Substitutions in a minibinder against a DUF2249 domain-containing protein

The target is a DUF2249 domain-containing protein from Parapedobacter.

Target sequence: MIINKHTRVSEVIKVNADSIAAIAALAKPLRKLKNPLLRRVMAPRVTLAEAAAIGGCSMADIRAALEPLGFRFADEMLMESQEERNNIERPDWLAAADEDAVDFFDVREMIESGDDPLRAIVQRYGALPTGNLLCIVNSFVPYPLINLLGKKGAKSFVETVGDKVYHTWFFKRDAFAKPTETPAADRVMMHDSPSFDRILATYAEAKLVRLDVRSLPMPQPMEAILETLPTLSPGQALYVQHKRVPLHLLEELADQAYVAHIHEVGAGDVKLLIVPRV

Starting binder sequence: GPDVEKMPKDDRKEYLGLYRRRETKVFARLGKELDGQMSEQDKKDMLEFYQDLMRLLNKMANQ

Folding the sequences together gives this model.
């Protein structure tokens, strides 16, 4: 359970209710947390740093109260991890990061309670100064979040810091910066039906070259697609009906200037929209 | 929230001004919603907490 000075008091209470008594004991103004009505108002409204300041105590006092309850502070863990690790695996923007430029956000409590942290994550990223870092702590790698923030210009890096404990780092960049390289994810996109139909609808019928390869024996589907792609005029896309996701085709396209949008309708029914990269 | 002490001074004042306004509205709304559930002491304690928060945010805006 990883926290920092920006963690809300309500977040630590949800993880371990003994946090109520531990924080309330630090200072007279914080004793209000023992009252359930006042706690409902106060705890969501202040961070650990703000609670410490209101109570006239230090973050060291907060740490001493919360560490016995199973909490770890991100600054301490980050510093120790950097000393113990060969940092050759980290990108330069993370290896050089000032610890004061990091916003840690552990979303495991929200997910375990059935809440979706996405809105809170996007708000934190939006409020983050350019050049600062957001670190999301999760029990799994949040690939959809990586894709979303990558489209907003973030660089990302994933660390395994324990059993089912992952840190996903995001480097805040100018909103107009081009997305950082996530080459495989940028070139092949899996869709549900509404998402695929939205993208398909951006092409006028005259701009769609249609190809049905479902009746062709291997390797003819791939050959037909690869022969057709170079014939596309500017603004055209290739719409393909296929029996399956054509993994070897996608590998072949990885070195070329194409993006593949894929919708697996069902067994033996796959839609592809192959678009030249601009 | 963000680490306000690392913001440029004008950005810090703007952010904390917005934060104060939002918290004022939230406290007014919650005070109304909980009015029938709060004792007079609970109302005094809530007001004191709100005043402590506003004082902190004002101090941070002016440092």

Every structure and every effect on binding described here is computed rather than measured.

1. Changing D to S at position 3 and L to H at position 57 likely makes the binder looser than its parent, the starting design. In the parent, binder D3 forms a salt bridge with target K5 and rests against H6, while binder L57 only grazes target E50. The mutant cannot be placed reliably. Serine cannot keep the salt bridge, which may matter, but the two effects are not separated.

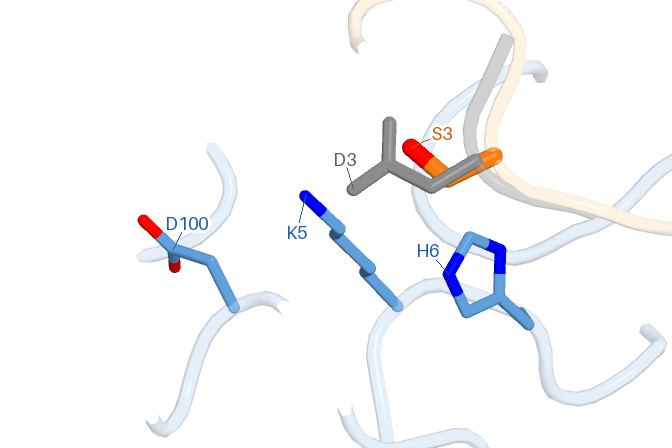
D to S at position 3 on the parent's pose, with the old side chain gray, the new one orange, and target K5, H6 and D100 blue. Throughout, dashed lines are the polar contacts of just the one model drawn; the text goes by what most predictions agree on, which may be fewer bonds.

2. For the mutant with P to W at position 2, L to W at position 53 and L to K at position 56, the predicted result is a loss of binding relative to the parent. Binder P2 hardly reaches target H6, but in the second helix L53 lies against target I54, and L56 against target E50 and A53. No dependable pose emerges. Added bulk and charge may suit this patch less well than the leucines do.

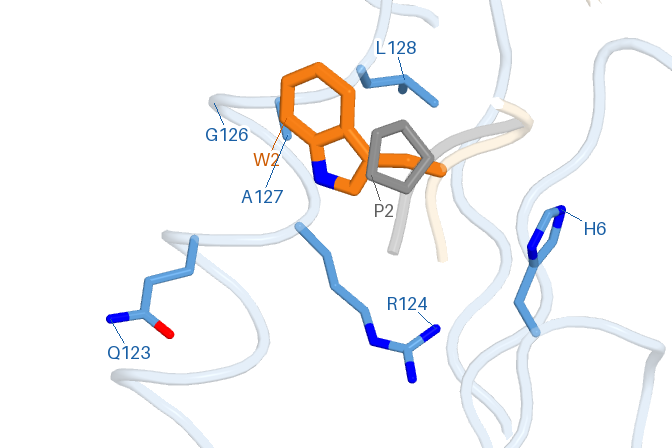
P to W at position 2 on the parent's pose, near target H6, Q123 and R124.

3. If the binder takes on R to M at position 20, its engagement with the target will likely be preserved. Neither side chain makes a lasting contact, which probably explains the indifference. Elsewhere, binder L53 gains packing on target V46 and binder G1 loses its hydrogen bond to target H6. The substitution is not kept.

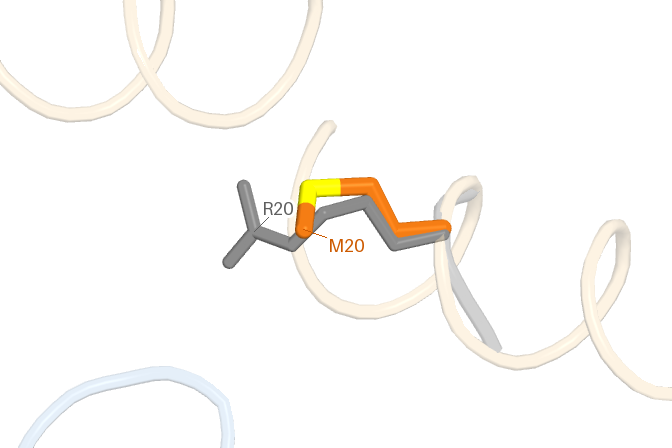
R to M at position 20, with no target residue near enough to draw.

4. According to the prediction, V to D at position 26, L to E at position 34 and F to L at position 49 make the binder far worse at holding the target. In the parent, V26 meets target R45, L34 meets target L37, and F49 covers target M42 and V46. The mutant's placement is uncertain. Burying carboxylates is costly and leucine offers less surface than phenylalanine, so any of the three could weaken the packing.

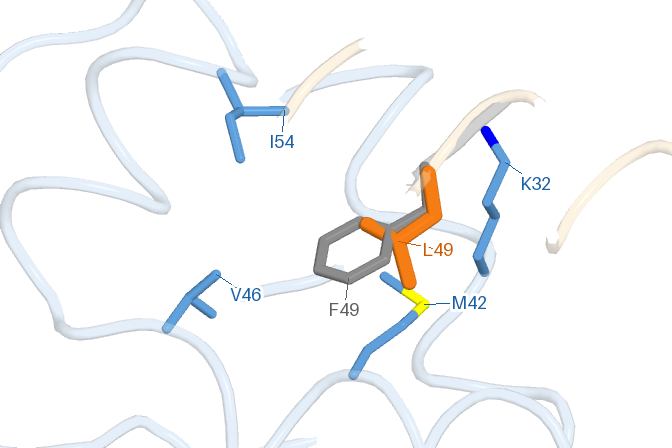
F to L at position 49 on the parent's pose, among target K32, M42, V46 and I54.

5. After R to K at position 22 and D to P at position 52, predicted binding deteriorates sharply. Binder R22 sits close to the like charges of target R8 and R45, and lysine keeps that positive charge. Binder D52 touches target I54 from within the second helix, where proline would remove a backbone hydrogen bond. A distorted helix is a plausible cause, though there is no trustworthy pose to check.

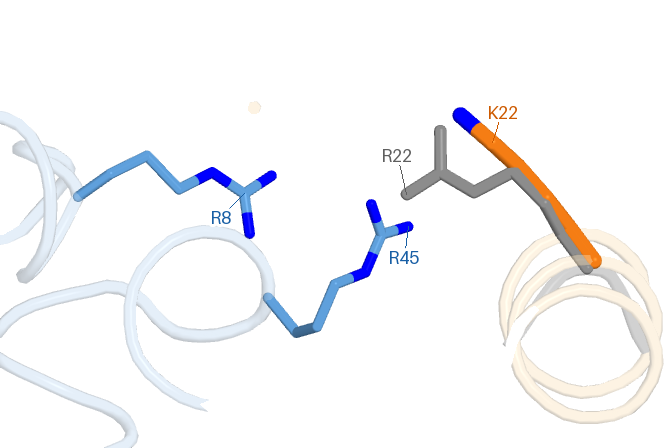
R to K at position 22 on the parent's pose, beside target R8 and R45.

6. Changing D to A at position 45 and D to K at position 52 likely makes the binder much looser than the parent. Binder D45 lies against target K32 and L38, and binder D52 against target I54. The mutant finds no clear binding mode. Lost packing at 45, or a new positive charge near a target surface rich in basic residues, could be responsible.

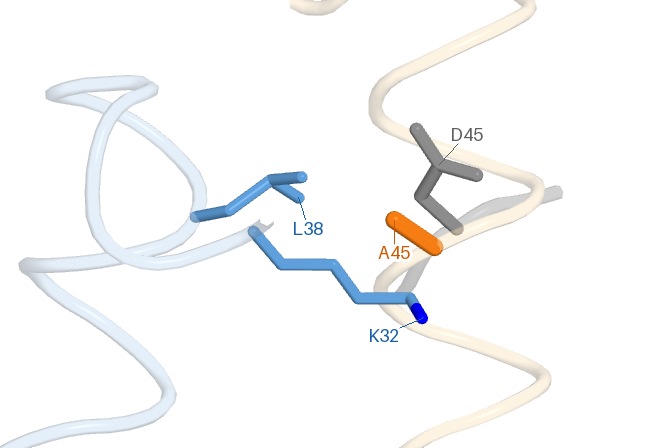
D to A at position 45 on the parent's pose, beside target K32 and L38.

7. For M to F at position 46 with N to D at position 58, the computed result is a gain in binding over the parent. Like methionine, binder F46 contacts target L38 and V41, and its rigid ring may fit this nonpolar patch better. Position 58 makes no stable contact in either form. The binder also shifts, and its D3 gains a hydrogen bond to target H6, so the credit cannot be assigned to one substitution. This mutant becomes the parent.

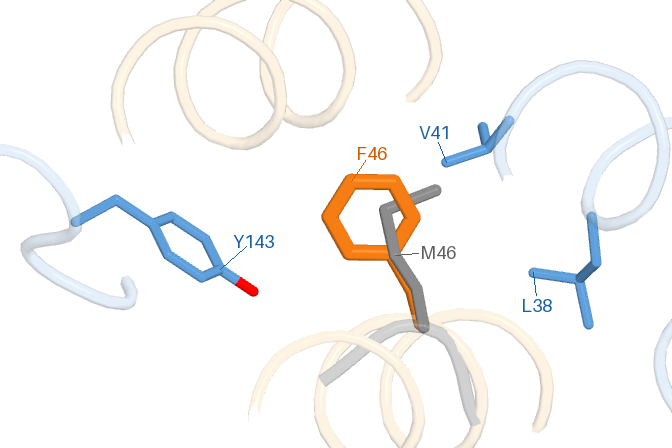
M to F at position 46, with target L38, V41 and Y143.

8. If the binder takes on E to A at position 14, R to P at position 21 and L to F at position 53, its engagement will likely be severely impaired. In the new parent, R21 forms salt bridges with target E252 and D255. Binder E14 only brushes target R244 and H248, as binder L53 does target V46 and I54. The mutant has no reliable pose. Proline inside the first helix is a natural suspect, although the other substitutions may contribute.

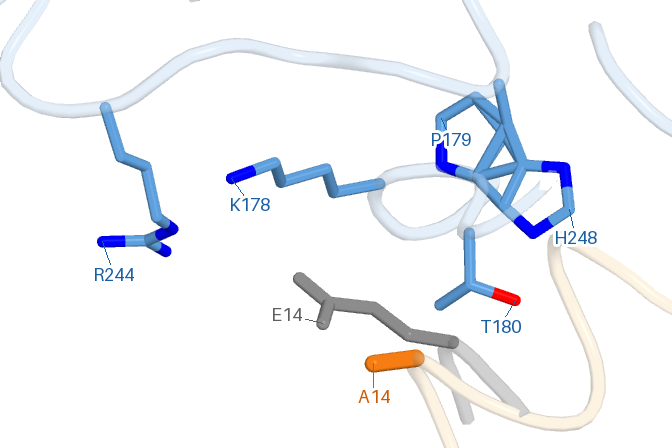
E to A at position 14 on the parent's pose, with target residues including R244 and H248.

9. According to the prediction, E to K at position 5, R to H at position 21 and T to N at position 24 make the binder better at holding the target. Position 21 trades its salt bridges for packing against target L226, while binder K5 and N24 make no persistent contact. The pose moves: binder E14 now touches target M218 and hydrogen bonds to the backbone of target L249, and binder L18 meets target M222. This reseating of the first helix may outweigh the lost charge pairs. All three substitutions are carried forward.

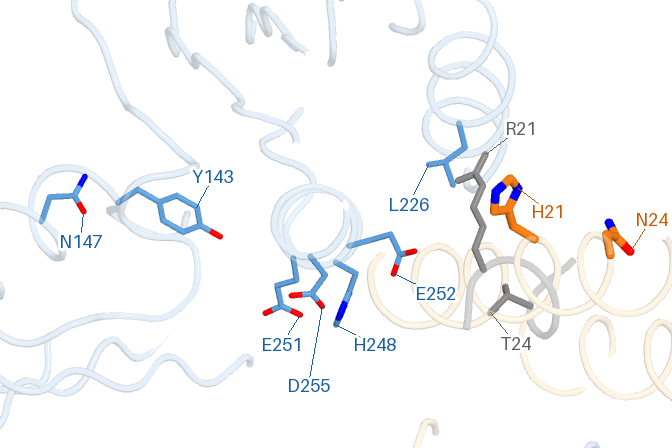
R to H at position 21 and T to N at position 24, with target residues including L226, E252 and D255.

10. After F to K at position 27, modelled binding remains comparable. Binder F27 leans on target V41, whereas lysine finds no steady partner; elsewhere, binder P8 picks up target F140. The ring may be dispensable because other binder residues, such as L30, also cover target V41. The parent keeps F27.

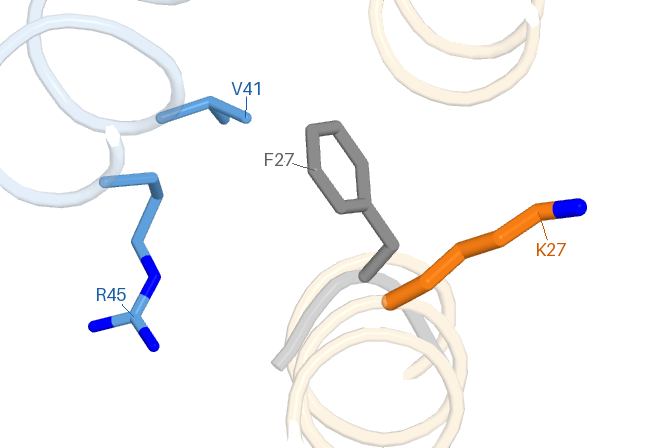
F to K at position 27, near target V41 and R45.

11. Changing Y to R at position 19 likely makes the binder tighter than the parent. Tyrosine hydrogen bonds to target E50. Arginine forms a salt bridge with that glutamate and adds a hydrogen bond to the backbone of target R45, while binder L56 gains contact with target I54. These gains apparently outweigh the nearby positive charge of target R8. The substitution is made alone, so it earns the credit, and it joins the parent.

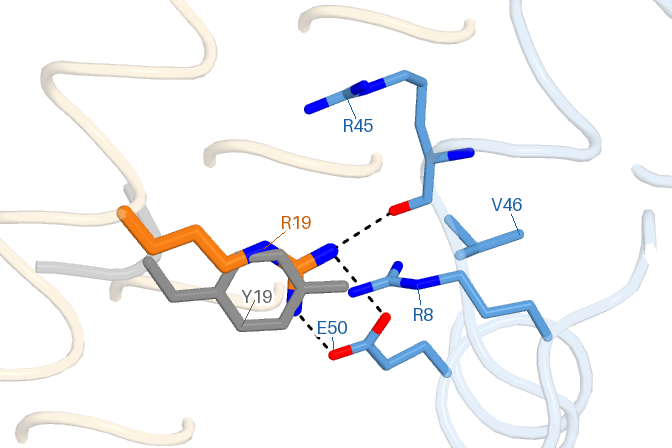
Y to R at position 19, with target R8, R45, V46 and E50.

12. For D to I at position 3, L to S at position 18 and M to K at position 60, the predicted result is a large loss of binding. Position 3 gives up a salt bridge with target K5 and a backbone hydrogen bond to target Y143. The small, polar S18 loses leucine's packing against target M222, H248 and L249. The binder shifts, and its D10, D11 and K13 lose packing too. Binder K60 gains a salt bridge with target E50, but this seemingly cannot make up for the disengaged loop and helix.

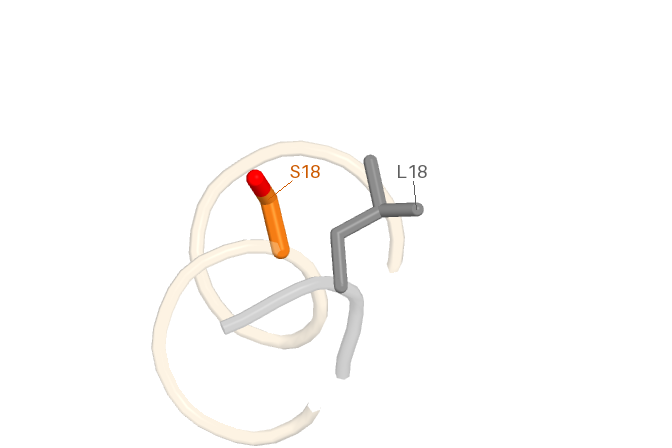
L to S at position 18, with no target residue within drawing range.

13. If the binder takes on D to I at position 42 and D to W at position 45, its engagement will likely be preserved. Position 42 exchanges a hydrogen bond to target N35 for nonpolar contact with target L38. Binder W45 lies against target K32 and L38, as aspartate does. The exchange appears roughly even and suggests that neither acid is essential. The parent is unchanged.

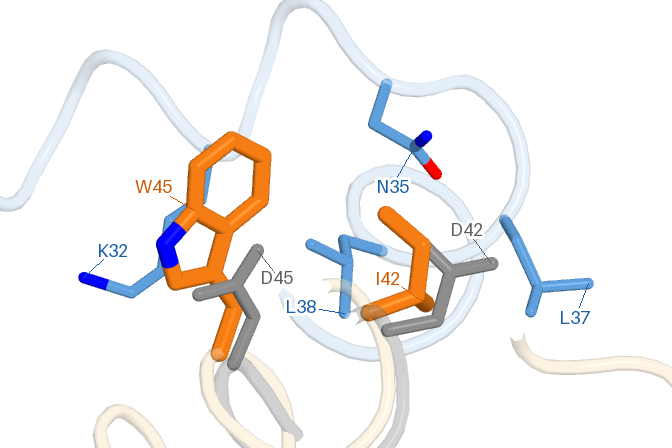
D to I at position 42 and D to W at position 45, with target K32, N35, L37 and L38.

14. According to the prediction, D to W at position 45, L to W at position 56 and M to H at position 60 make the binder far worse at holding the target. No convincing pose is found. Since W45 is tolerated alongside I42 in the previous mutant, suspicion falls on the other two substitutions. Binder M60 has no regular partner, whereas L56 fits against target E50, A53 and I54, where tryptophan may be too large.

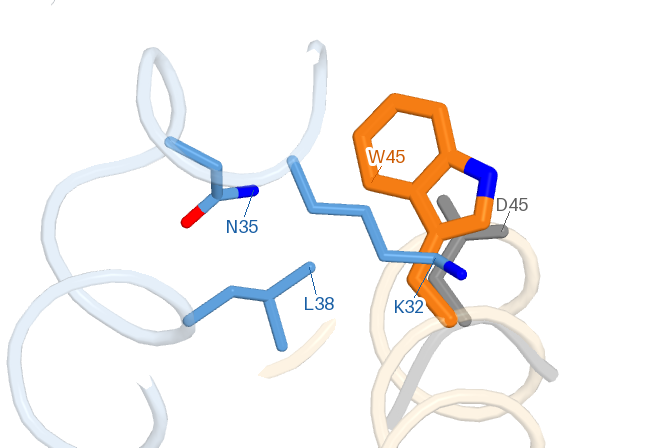
D to W at position 45, with target K32, N35 and L38.

15. After P to I at position 2, P to M at position 8 and K to F at position 13, predicted binding deteriorates. Position 2 leaves target Y143 and merely skims target G114, while positions 8 and 13 keep their contacts with target F140 and M218, respectively. As the pose shifts, binder D11 gains a hydrogen bond to target H248, but binder L18 loses target L249 and binder F49 loses target R45. The prolines may help hold the loop in shape. The mutant is set aside.

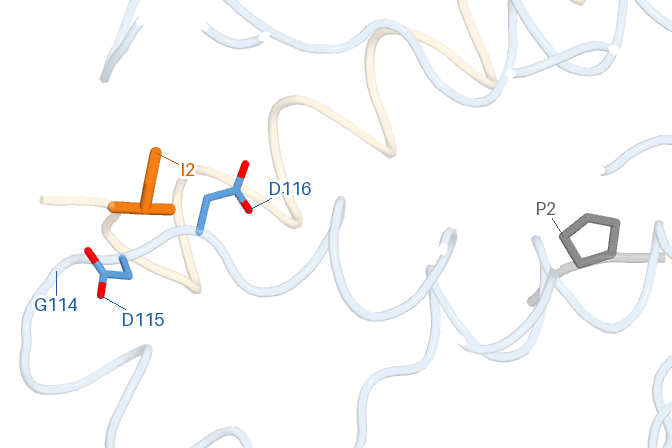
P to I at position 2, near target G114, D115 and D116.

The best design is mutant 11, which is predicted to bind far better than the start. Its new residues are K5, R19, H21, N24, F46 and D58.

Final binder sequence: GPDVKKMPKDDRKEYLGLRRHRENKVFARLGKELDGQMSEQDKKDFLEFYQDLMRLLDKMANQ

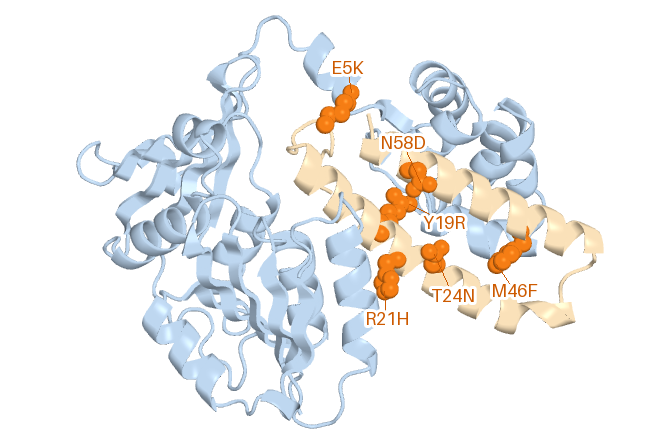
The final complex, with the target pale blue, the binder pale orange and the side chains that differ from the start as orange spheres.

The predictions favor a binder that covers target L37, V41, M42, V46 and I54 with nonpolar side chains: leucine at positions 30, 34 and 56, and phenylalanine at 46 and 49. Around that patch they favor complementary charges, most clearly arginine at 19 facing target E50, along with glutamates at 23 and 48 facing target R45 and K32.

On the target surface around H248, the favored binder offers acids at 11 and 14 to target R244, leucine at 18 to target M222 and L249, and histidine at 21 to target L226. Its opening loop keeps aspartate at 3 for target K5, and prolines at 2 and 8 against target Y143 and F140. Binder positions 20 and 27 appear tolerant, as do 42 and 45 when changed together to isoleucine and tryptophan.

The predictions disfavor proline inside either helix, polar replacements at 18, 26 and 34, and large aromatic residues at 53 and 56, though each of these cautions is inferred from mutants with several substitutions.